# Sequence Variants of a Minibinder Against a DUF3775 Domain-Containing Protein

Target, DUF3775 domain-containing protein from Hyphomicrobiales (possibly one domain of it): MLTLDPGKVCRIVARARALDTGRPENFPEDRARRELLEIIRTLNEREQVELVALCWVGRRTYAPEEWEEALSEARAAHSERTAEYLAGLPLLADCLEGGLARFGQGCSGFEDGNL

Starting minibinder, 94 residues: SVADEFERIRDLIAEVAREYLREHPGVDEERERRVEDLIEETRSFEVELRFGLSPRLQRRFIRVLARDLFSLVQDDDEKVERVQRLIAMLDRVD

Predicted starting complex, target first:
């Protein structure tokens, strides 16, 4: 079962959106990537593994019913490079939101602040 | 290698998707966006390889791309046939 705090996921989504939209001249890509990496690196190993599995569920590599299998594979692949892997995914924000939705959760309205 | 075969199939999926967009400039906006997102997802395969995904997971990743593309190009019989062949190729990779 997904135990990762949805609020933590949604903060990561917000940072990943900044990278995806290529925030223009006002926010360098290196800084945005560093901030995303820093947030992910504050998570413990279990949380990072759950984030990876959540991405895979969101992109439908695994069904939500296959959650334990996704965790097992994410745990097997986990290393010091997990944060860099996540930060390098071009659709990370979409994958994480999609994964939350498959577990009946979401970031909408809450993150925008202006819904 | 197995990874090389998966990369080739991924490239062919992306090629079908790009040709579909070029040949269907008036397709509805939602489908166009979903095909564009799919093309972007094919780019992540290199990141997946560097992360060290198992061949089993690599196959799952590519199968999702192929199935999604299959559903998106149903109005183009030639593209449907090409995606079906790619799925068959994928299932044969050892």
């Amino acid at each position: 079962m997904l135990t990762l705090d949805p609020g933590k996921v949604c903060r990561i989504v917000a940072r990943a959106r900044a990278l995806d939209t290529g925030r223009p001249e006002n926010f360098p890509e290196d800084r945005a990537r560093r901030e995303l990496l820093e947030i992910i690196r504050t998570l413990n190993e279990r949380e990072q593994v759950e984030l990876v599995a959540l991405c895979w569920v969101g992109r439908r590599t695994y069904a939500p019913e296959e959650w334990e299998e996704a965790l097992s594979e994410a745990r097997a692949a986990h290393s010091e490079r997990t944060a860099e892997y996540l930060a390098g995914l071009p659709l990370l924000a979409d994958c994480l939101e999609g994964g939350l939705a498959r577990f009946g959760q979401g970031c909408s309205g809450f993150e925008d602040g202006n819904l | 290698s197995v990874a090389d075969e998966f990369e080739r199939i991924r490239d062919l999926i992306a090629e079908v998707a790009r040709e579909y967009l070029r040949e269907h400039p008036g397709v509805d906006e939602e489908r166009e966006r979903r095909v564009e997102d799919l093309i972007e997802e094919t780019r992540s395969f290199e990141v997946e390889l560097r992360f060290g995904l198992s061949p089993r997971l690599q196959r799952r990743f590519i199968r999702v791309l192929a199935r999604d593309l299959f559903s998106l190009v149903q109005d183009d019989d030639e593209k449907v046939e090409r995606v079906q062949r790619l799925i068959a190729m994928l299932d044969r990779v050892d």

Every structure and binding outcome below was estimated computationally from predicted interfaces; none has been measured.

## The site

The modelled site on the target combined helical residues, among them Trp56, Arg59, Glu69, Ala77, Thr82 and Tyr85, with loop residues such as Arg60, Thr61, Tyr62, Glu66, Pro90 and Leu91. It therefore offered aromatic surface, acidic and basic side chains, and a nonpolar edge.

The starting binder met it with two helices. On helix 2, Phe51 packed against the target's Val52, Trp56, Ala77, Thr82 and Tyr85, while Glu48 formed a salt bridge with the target's Arg59. On helix 3, Leu57 lay against the target's Trp56 and Tyr62, and the binder's Arg56 and Arg60 paired with target glutamates. In what follows, "the parent sequence" is the best design up to that point.

## Phe51→Gln with Arg60→Tyr

Judged against the parent sequence, the Phe51→Gln, Arg60→Tyr variant's predicted hold on the target was far looser, so neither mutation was kept. In the parent, Phe51 filled a largely nonpolar and aromatic patch, and the binder's Arg60 formed salt bridges with the target's Glu66 and Glu69 and a hydrogen bond to the backbone of Thr61. Neither replacement side chain could be placed reliably in the model. The likely cost was the loss of an aromatic ring at one position and a positive charge at the other, but the two effects cannot be separated.

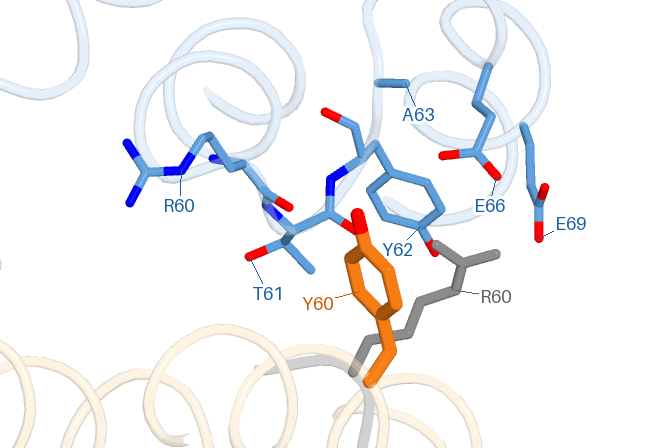
Close-up of Arg60→Tyr laid onto the earlier design's pose, with the old side chain in gray, the new one in orange and target residues, including Thr61, Tyr62, Glu66 and Glu69, in blue. Throughout, dashed lines are the polar contacts of just the one model drawn; some don't hold up in repeat predictions, and the text doesn't count them.

## Phe51→Tyr

Phe51→Tyr was predicted, relative to the parent sequence, to be beneficial for binding the target, and it was carried forward. On helix 2, Phe51 had packed against the target's Val52, Trp56, Ala77, Thr82 and Tyr85. Tyr51 kept the last three of these contacts, gave up the first two, and added hydrogen bonds to Thr82 and to the backbone of Ala77. A plausible reason is that tyrosine retained the aromatic ring while its hydroxyl satisfied polar groups that phenylalanine could not.

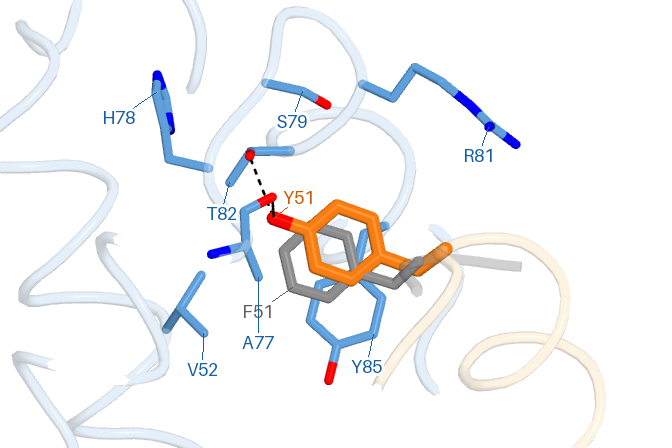
Close-up of Phe51→Tyr with target residues including Ala77, Thr82 and Tyr85.

## Asp37→Ala with Arg60→Leu

Placed in the parent sequence, Asp37→Ala with Arg60→Leu was predicted to shift binding to the target unfavorably, and the parent was retained. Asp37, on helix 2, sat near the target's Asp94, a pairing of like charges; Ala37 made only slight contact with the target's Leu91. On helix 3, Leu60 touched the target's Thr61 but lost the arginine's salt bridge with Glu66, its hydrogen bond to the Thr61 backbone and its packing on Tyr62. An uncharged side chain beside an acidic residue probably contributed to the decline, although the pair was not tested separately.

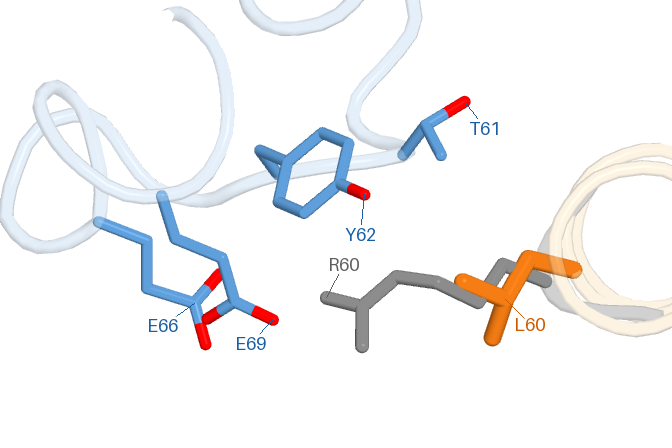
Close-up of Arg60→Leu with the target's Thr61, Tyr62, Glu66 and Glu69.

## Val47→Ser with Tyr51→Trp

Versus the parent sequence, the variant carrying Val47→Ser and Tyr51→Trp was predicted to bind about equally well, and neither mutation was adopted. On helix 2, Val47 had packed against the target's Tyr85, Gly88 and Leu89. Ser47 lost Leu89 but gained a hydrogen bond to the backbone of Gly88. Trp51 reached more of the target, adding Val52, Trp56 and Arg81, and kept the hydrogen bond to Thr82 while losing the one to the Ala77 backbone. Elsewhere, the binder's Glu48 lost its contacts with the target's Tyr85, and its Arg56 lost the salt bridge with Glu69. These gains and losses may have offset one another.

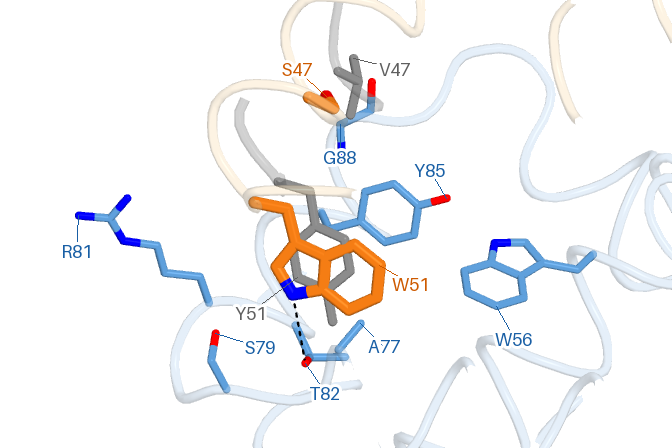
Close-up of Tyr51→Trp and Val47→Ser with target residues including Trp56, Thr82, Tyr85 and Gly88.

## Glu41→Ala with Phe61→Arg

Incorporating Glu41→Ala and Phe61→Arg was predicted to reduce affinity, so the parent sequence stood. On helix 2, Glu41 had packed against the target's Leu91, and Ala41 made no lasting contact. On helix 3, Phe61 had covered the target's Arg59; Arg61 still lay against that residue, but now with a matching positive charge. Contacts from the binder's Glu40 to Pro90 and Leu91, and from Val47 to Leu89, also disappeared. Charge repulsion at Arg59 is a reasonable partial explanation, though the share of each mutation is unknown.

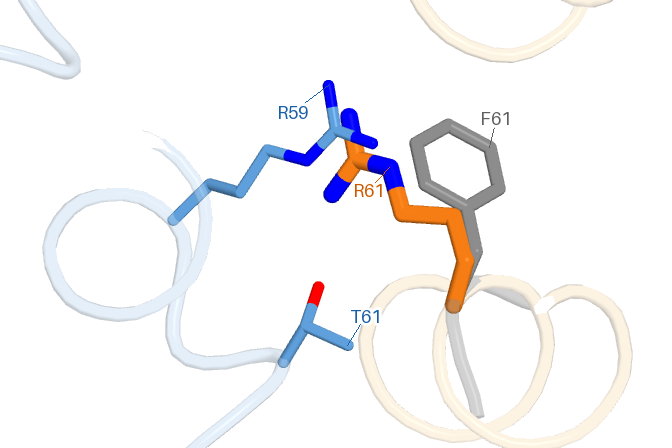
Close-up of Phe61→Arg with the target's Arg59 and Thr61.

## Arg43→Ala

The Arg43→Ala variant offered no predicted gain and no predicted loss in binding, and the mutation was not carried forward. Arg43, on helix 2, had only grazed the target's Pro90, and Ala43 held no lasting contact. With so little interaction to lose, a flat result was unsurprising.

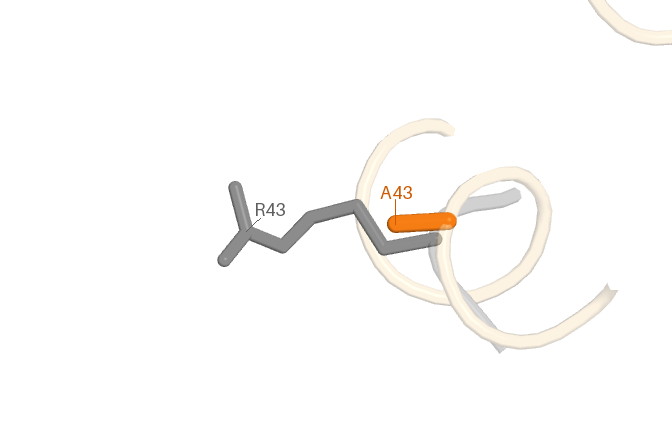
Close-up of Arg43→Ala, where no target residue lies close enough to be drawn.

## Arg56→Lys

Judged against the parent sequence, the Arg56→Lys variant's hold on the target was predicted to be neither firmer nor looser, and Arg56 stayed. On helix 3, this arginine had formed salt bridges with the target's Glu69 and Glu73. Lys56 kept only the one with Glu69. Conservation of the positive charge probably explains why the exchange was tolerated.

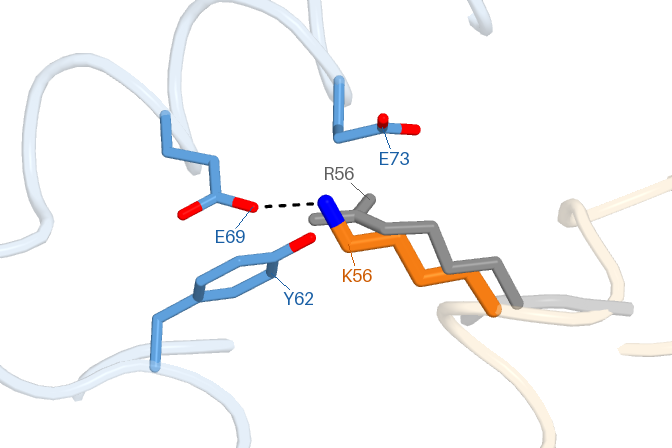
Close-up of Arg56→Lys with the target's Tyr62, Glu69 and Glu73.

## Leu57→Val

Leu57→Val was likely, by the same predictions, beneficial for binding the target relative to the parent sequence, and it was carried forward. On helix 3, Leu57 had packed against the target's Trp56, Tyr62 and Glu73; the smaller Val57 retained Trp56 and Glu73 but lost Tyr62. Nearby, the binder's Leu53 gained packing on the target's Tyr85, and Ser54 gained a hydrogen bond to Glu73. The direct contacts at position 57 do not account for the improvement, and whether the neighboring changes produced it is uncertain.

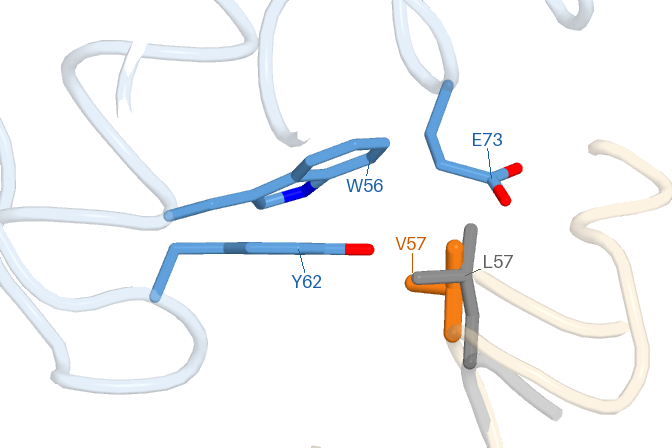
Close-up of Leu57→Val with the target's Trp56, Tyr62 and Glu73.

## Arg60→Lys

Arg60→Lys, placed in the parent sequence, was predicted to leave binding to the target where it was, and the binder's Arg60 was retained. Lys60 still packed against the target's Thr61 and Tyr62, but the salt bridge with Glu66 and the hydrogen bond to the Thr61 backbone were no longer present. Lysine's positive charge, still favorable in this acidic neighborhood, may have limited the cost.

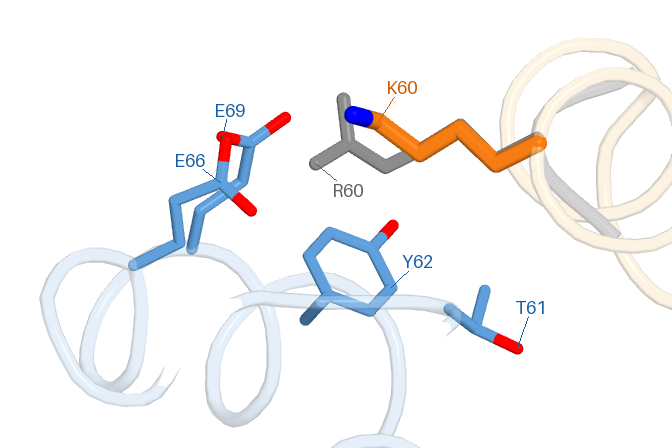
Close-up of Arg60→Lys with the target's Thr61, Tyr62, Glu66 and Glu69.

## Val57→Ile

Versus the parent sequence, the Val57→Ile variant was predicted to bind about equally well, and Val57 was kept. Both side chains packed against the target's Trp56 and Glu73, so one similar nonpolar group replaced another. The binder's Ser44 lost its packing on Pro90, and its Ser54 lost the hydrogen bond to Glu73, without a discernible predicted penalty.

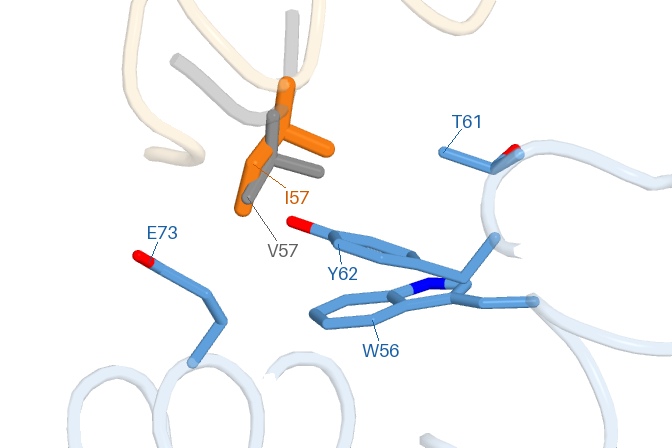
Close-up of Val57→Ile with the target's Trp56, Thr61, Tyr62 and Glu73.

## Glu48→Asp

Incorporating Glu48→Asp was predicted to boost affinity, and the mutation was carried forward. On helix 2, Glu48 had formed a salt bridge with the target's Arg59 and packed against Tyr85. Asp48 kept the salt bridge and exchanged the packing for a hydrogen bond to Tyr85. Satisfying both a basic and a polar partner with one short acidic side chain may have helped, even though the binder's Ser44 and Leu53 lost contacts with Pro90 and Tyr85, respectively.

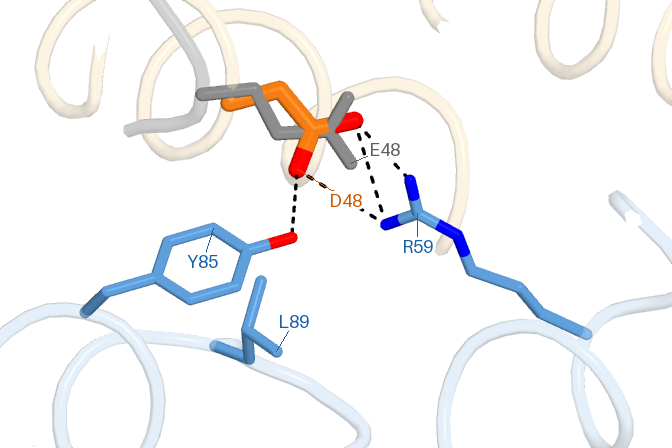
Close-up of Glu48→Asp with the target's Arg59, Tyr85 and Leu89.

## Arg67→Glu

The Arg67→Glu variant brought neither gain nor loss in predicted binding, and the parent sequence was unchanged. Position 67, on helix 3, had no lasting contact with the target as arginine or as glutamate. Even a full reversal of charge would be expected to matter little there.

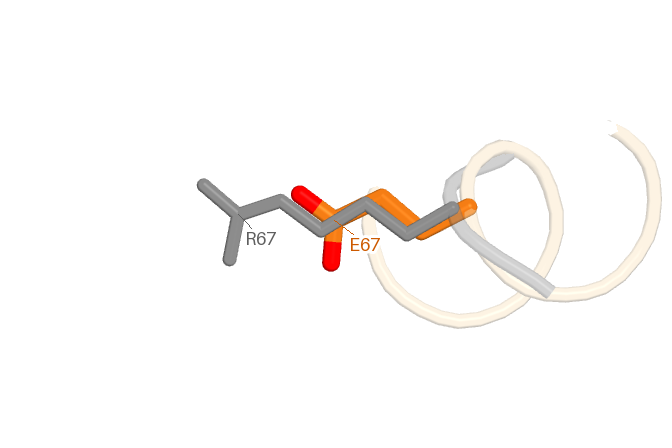
Close-up of Arg67→Glu, where no target residue lies close enough to be drawn.

## Ser71→Glu

Judged against the parent sequence, the Ser71→Glu variant's predicted hold on the target was neither firmer nor looser, and Ser71 remained. This helix 3 position also lacked lasting target contact before and after the mutation, which fits the absence of an effect.

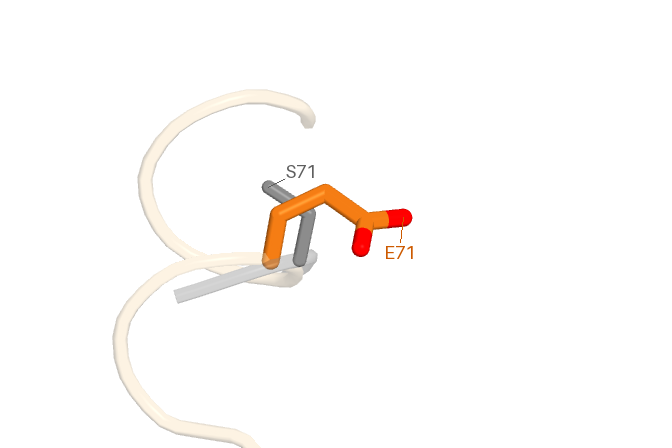
Close-up of Ser71→Glu, where no target residue lies close enough to be drawn.

## Asp68→Arg

Asp68→Arg was predicted to be neutral for binding the target relative to the parent sequence, and it was not adopted. On helix 3, Asp68 had formed a salt bridge with the target's Arg60, whereas Arg68 made only a marginal contact with the target's Arg59. The lost pairing of opposite charges would suggest a penalty; the contacts do not explain why none was predicted.

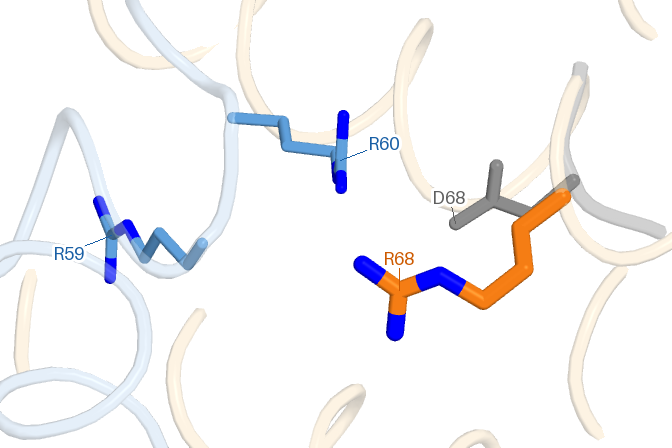
Close-up of Asp68→Arg with the target's Arg59 and Arg60.

## Ser44→Ile with Asp48→Asn

Placed in the parent sequence, Ser44→Ile with Asp48→Asn was predicted to leave binding to the target essentially where it was, and both original residues stayed. On helix 2, Ser44 had made marginal contact with the target's Arg59, Leu89 and Pro90; Ile44 packed against all three. Asn48 preserved the hydrogen bond to Tyr85 but, lacking a negative charge, lost the salt bridge with Arg59. Added nonpolar contact may have compensated for that loss. Other contacts also shifted: the binder's Phe61 gained Trp56 and Thr61, while Glu40 lost Pro90 and Leu91, and Val64 lost the target's Arg60.

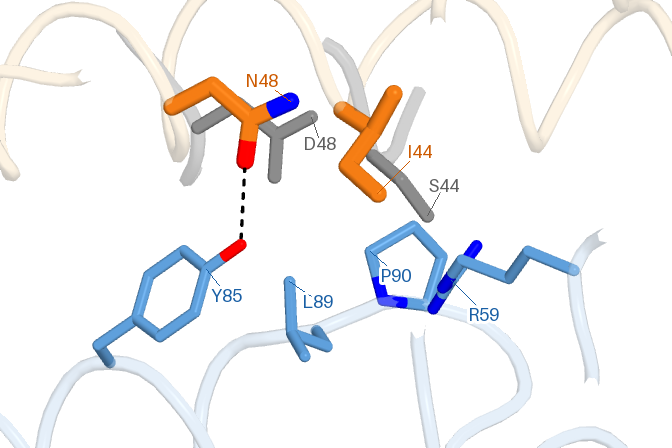
Close-up of Ser44→Ile and Asp48→Asn with the target's Arg59, Tyr85, Leu89 and Pro90.

## Val57→Phe with Arg67→Glu

Versus the parent sequence, the variant with Val57→Phe and Arg67→Glu was predicted to bind better, and both mutations were carried forward. On helix 3, Val57 had packed against the target's Trp56 and Glu73; Phe57 kept Trp56, lost Glu73, and gained Thr61 and Tyr62. Glu67 again made no lasting contact. The binder's Asp37 and Leu53 also gained packing on Leu91 and Tyr85. Because Arg67→Glu alone had been neutral in this same parent, the improvement probably came mainly from the larger aromatic side chain beside Trp56 and Tyr62, although Val57→Phe was not tested by itself.

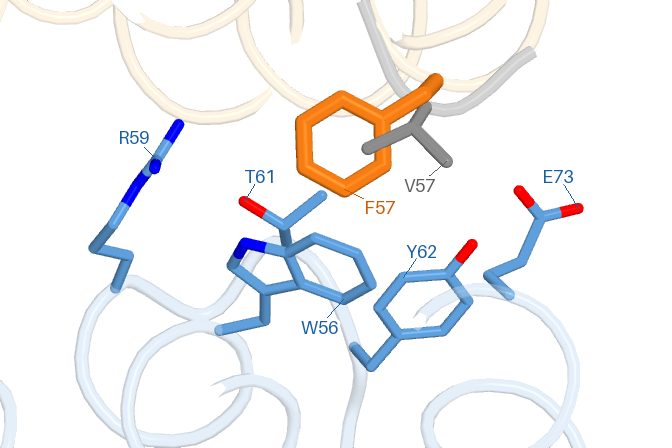
Close-up of Val57→Phe with target residues including Trp56, Thr61, Tyr62 and Glu73.

## The final design

This last variant was the best overall. It combined Phe51→Tyr, Glu48→Asp, Leu57→Phe (reached through valine) and Arg67→Glu, and it was predicted to bind far better than the starting design, with a confidently modelled interface.

Final minibinder: SVADEFERIRDLIAEVAREYLREHPGVDEERERRVEDLIEETRSFEVDLRYGLSPRFQRRFIRVLAEDLFSLVQDDDEKVERVQRLIAMLDRVD

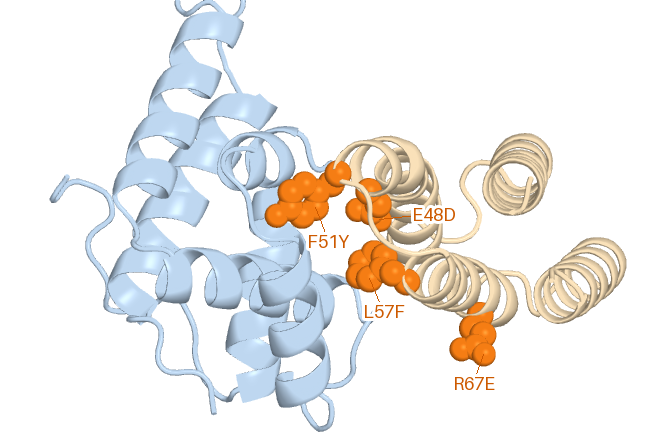
The whole final complex, with the target in pale blue, the binder in pale orange and the side chains that differ from the start shown as orange spheres.

## What this target wants from a binder

The predictions favored an aromatic side chain with hydrogen-bonding ability at binder position 51, facing the target's Ala77, Thr82 and Tyr85. Tyrosine improved on phenylalanine; tryptophan held level when paired with Val47→Ser. Glutamine appeared only in a much weaker double variant, so its own cost remains unresolved.

At position 57, the surface around the target's Trp56 favored a nonpolar side chain. Valine outperformed leucine, isoleucine matched valine, and phenylalanine accompanied a further gain. Size alone does not order these results, but an aromatic ring near Trp56 and Tyr62 was the most favored choice seen.

Position 48 favored a short acid that could engage both Arg59 and Tyr85 of the target. Asparagine kept only the Tyr85 interaction and was neutral alongside Ser44→Ile, so the salt bridge cannot be called indispensable.

Positions 56 and 60 suited positive charge near the target's Glu66, Glu69 and Glu73. Lysine was tolerated at either, whereas both variants with an uncharged residue at 60 declined, each with a second mutation present. Replacing the binder's Arg60 with a neutral side chain is therefore best avoided, with that reservation.

Near the target's Arg59, another positive charge at position 61 is a doubtful choice, since Phe61→Arg took part in a weaker pair. Position 68 shows that charge rules are not absolute here: losing its salt bridge had no predicted cost. Positions 43, 67 and 71 had little or no contact and tolerated change, making them poor places to seek affinity but reasonable ones to adjust for other properties.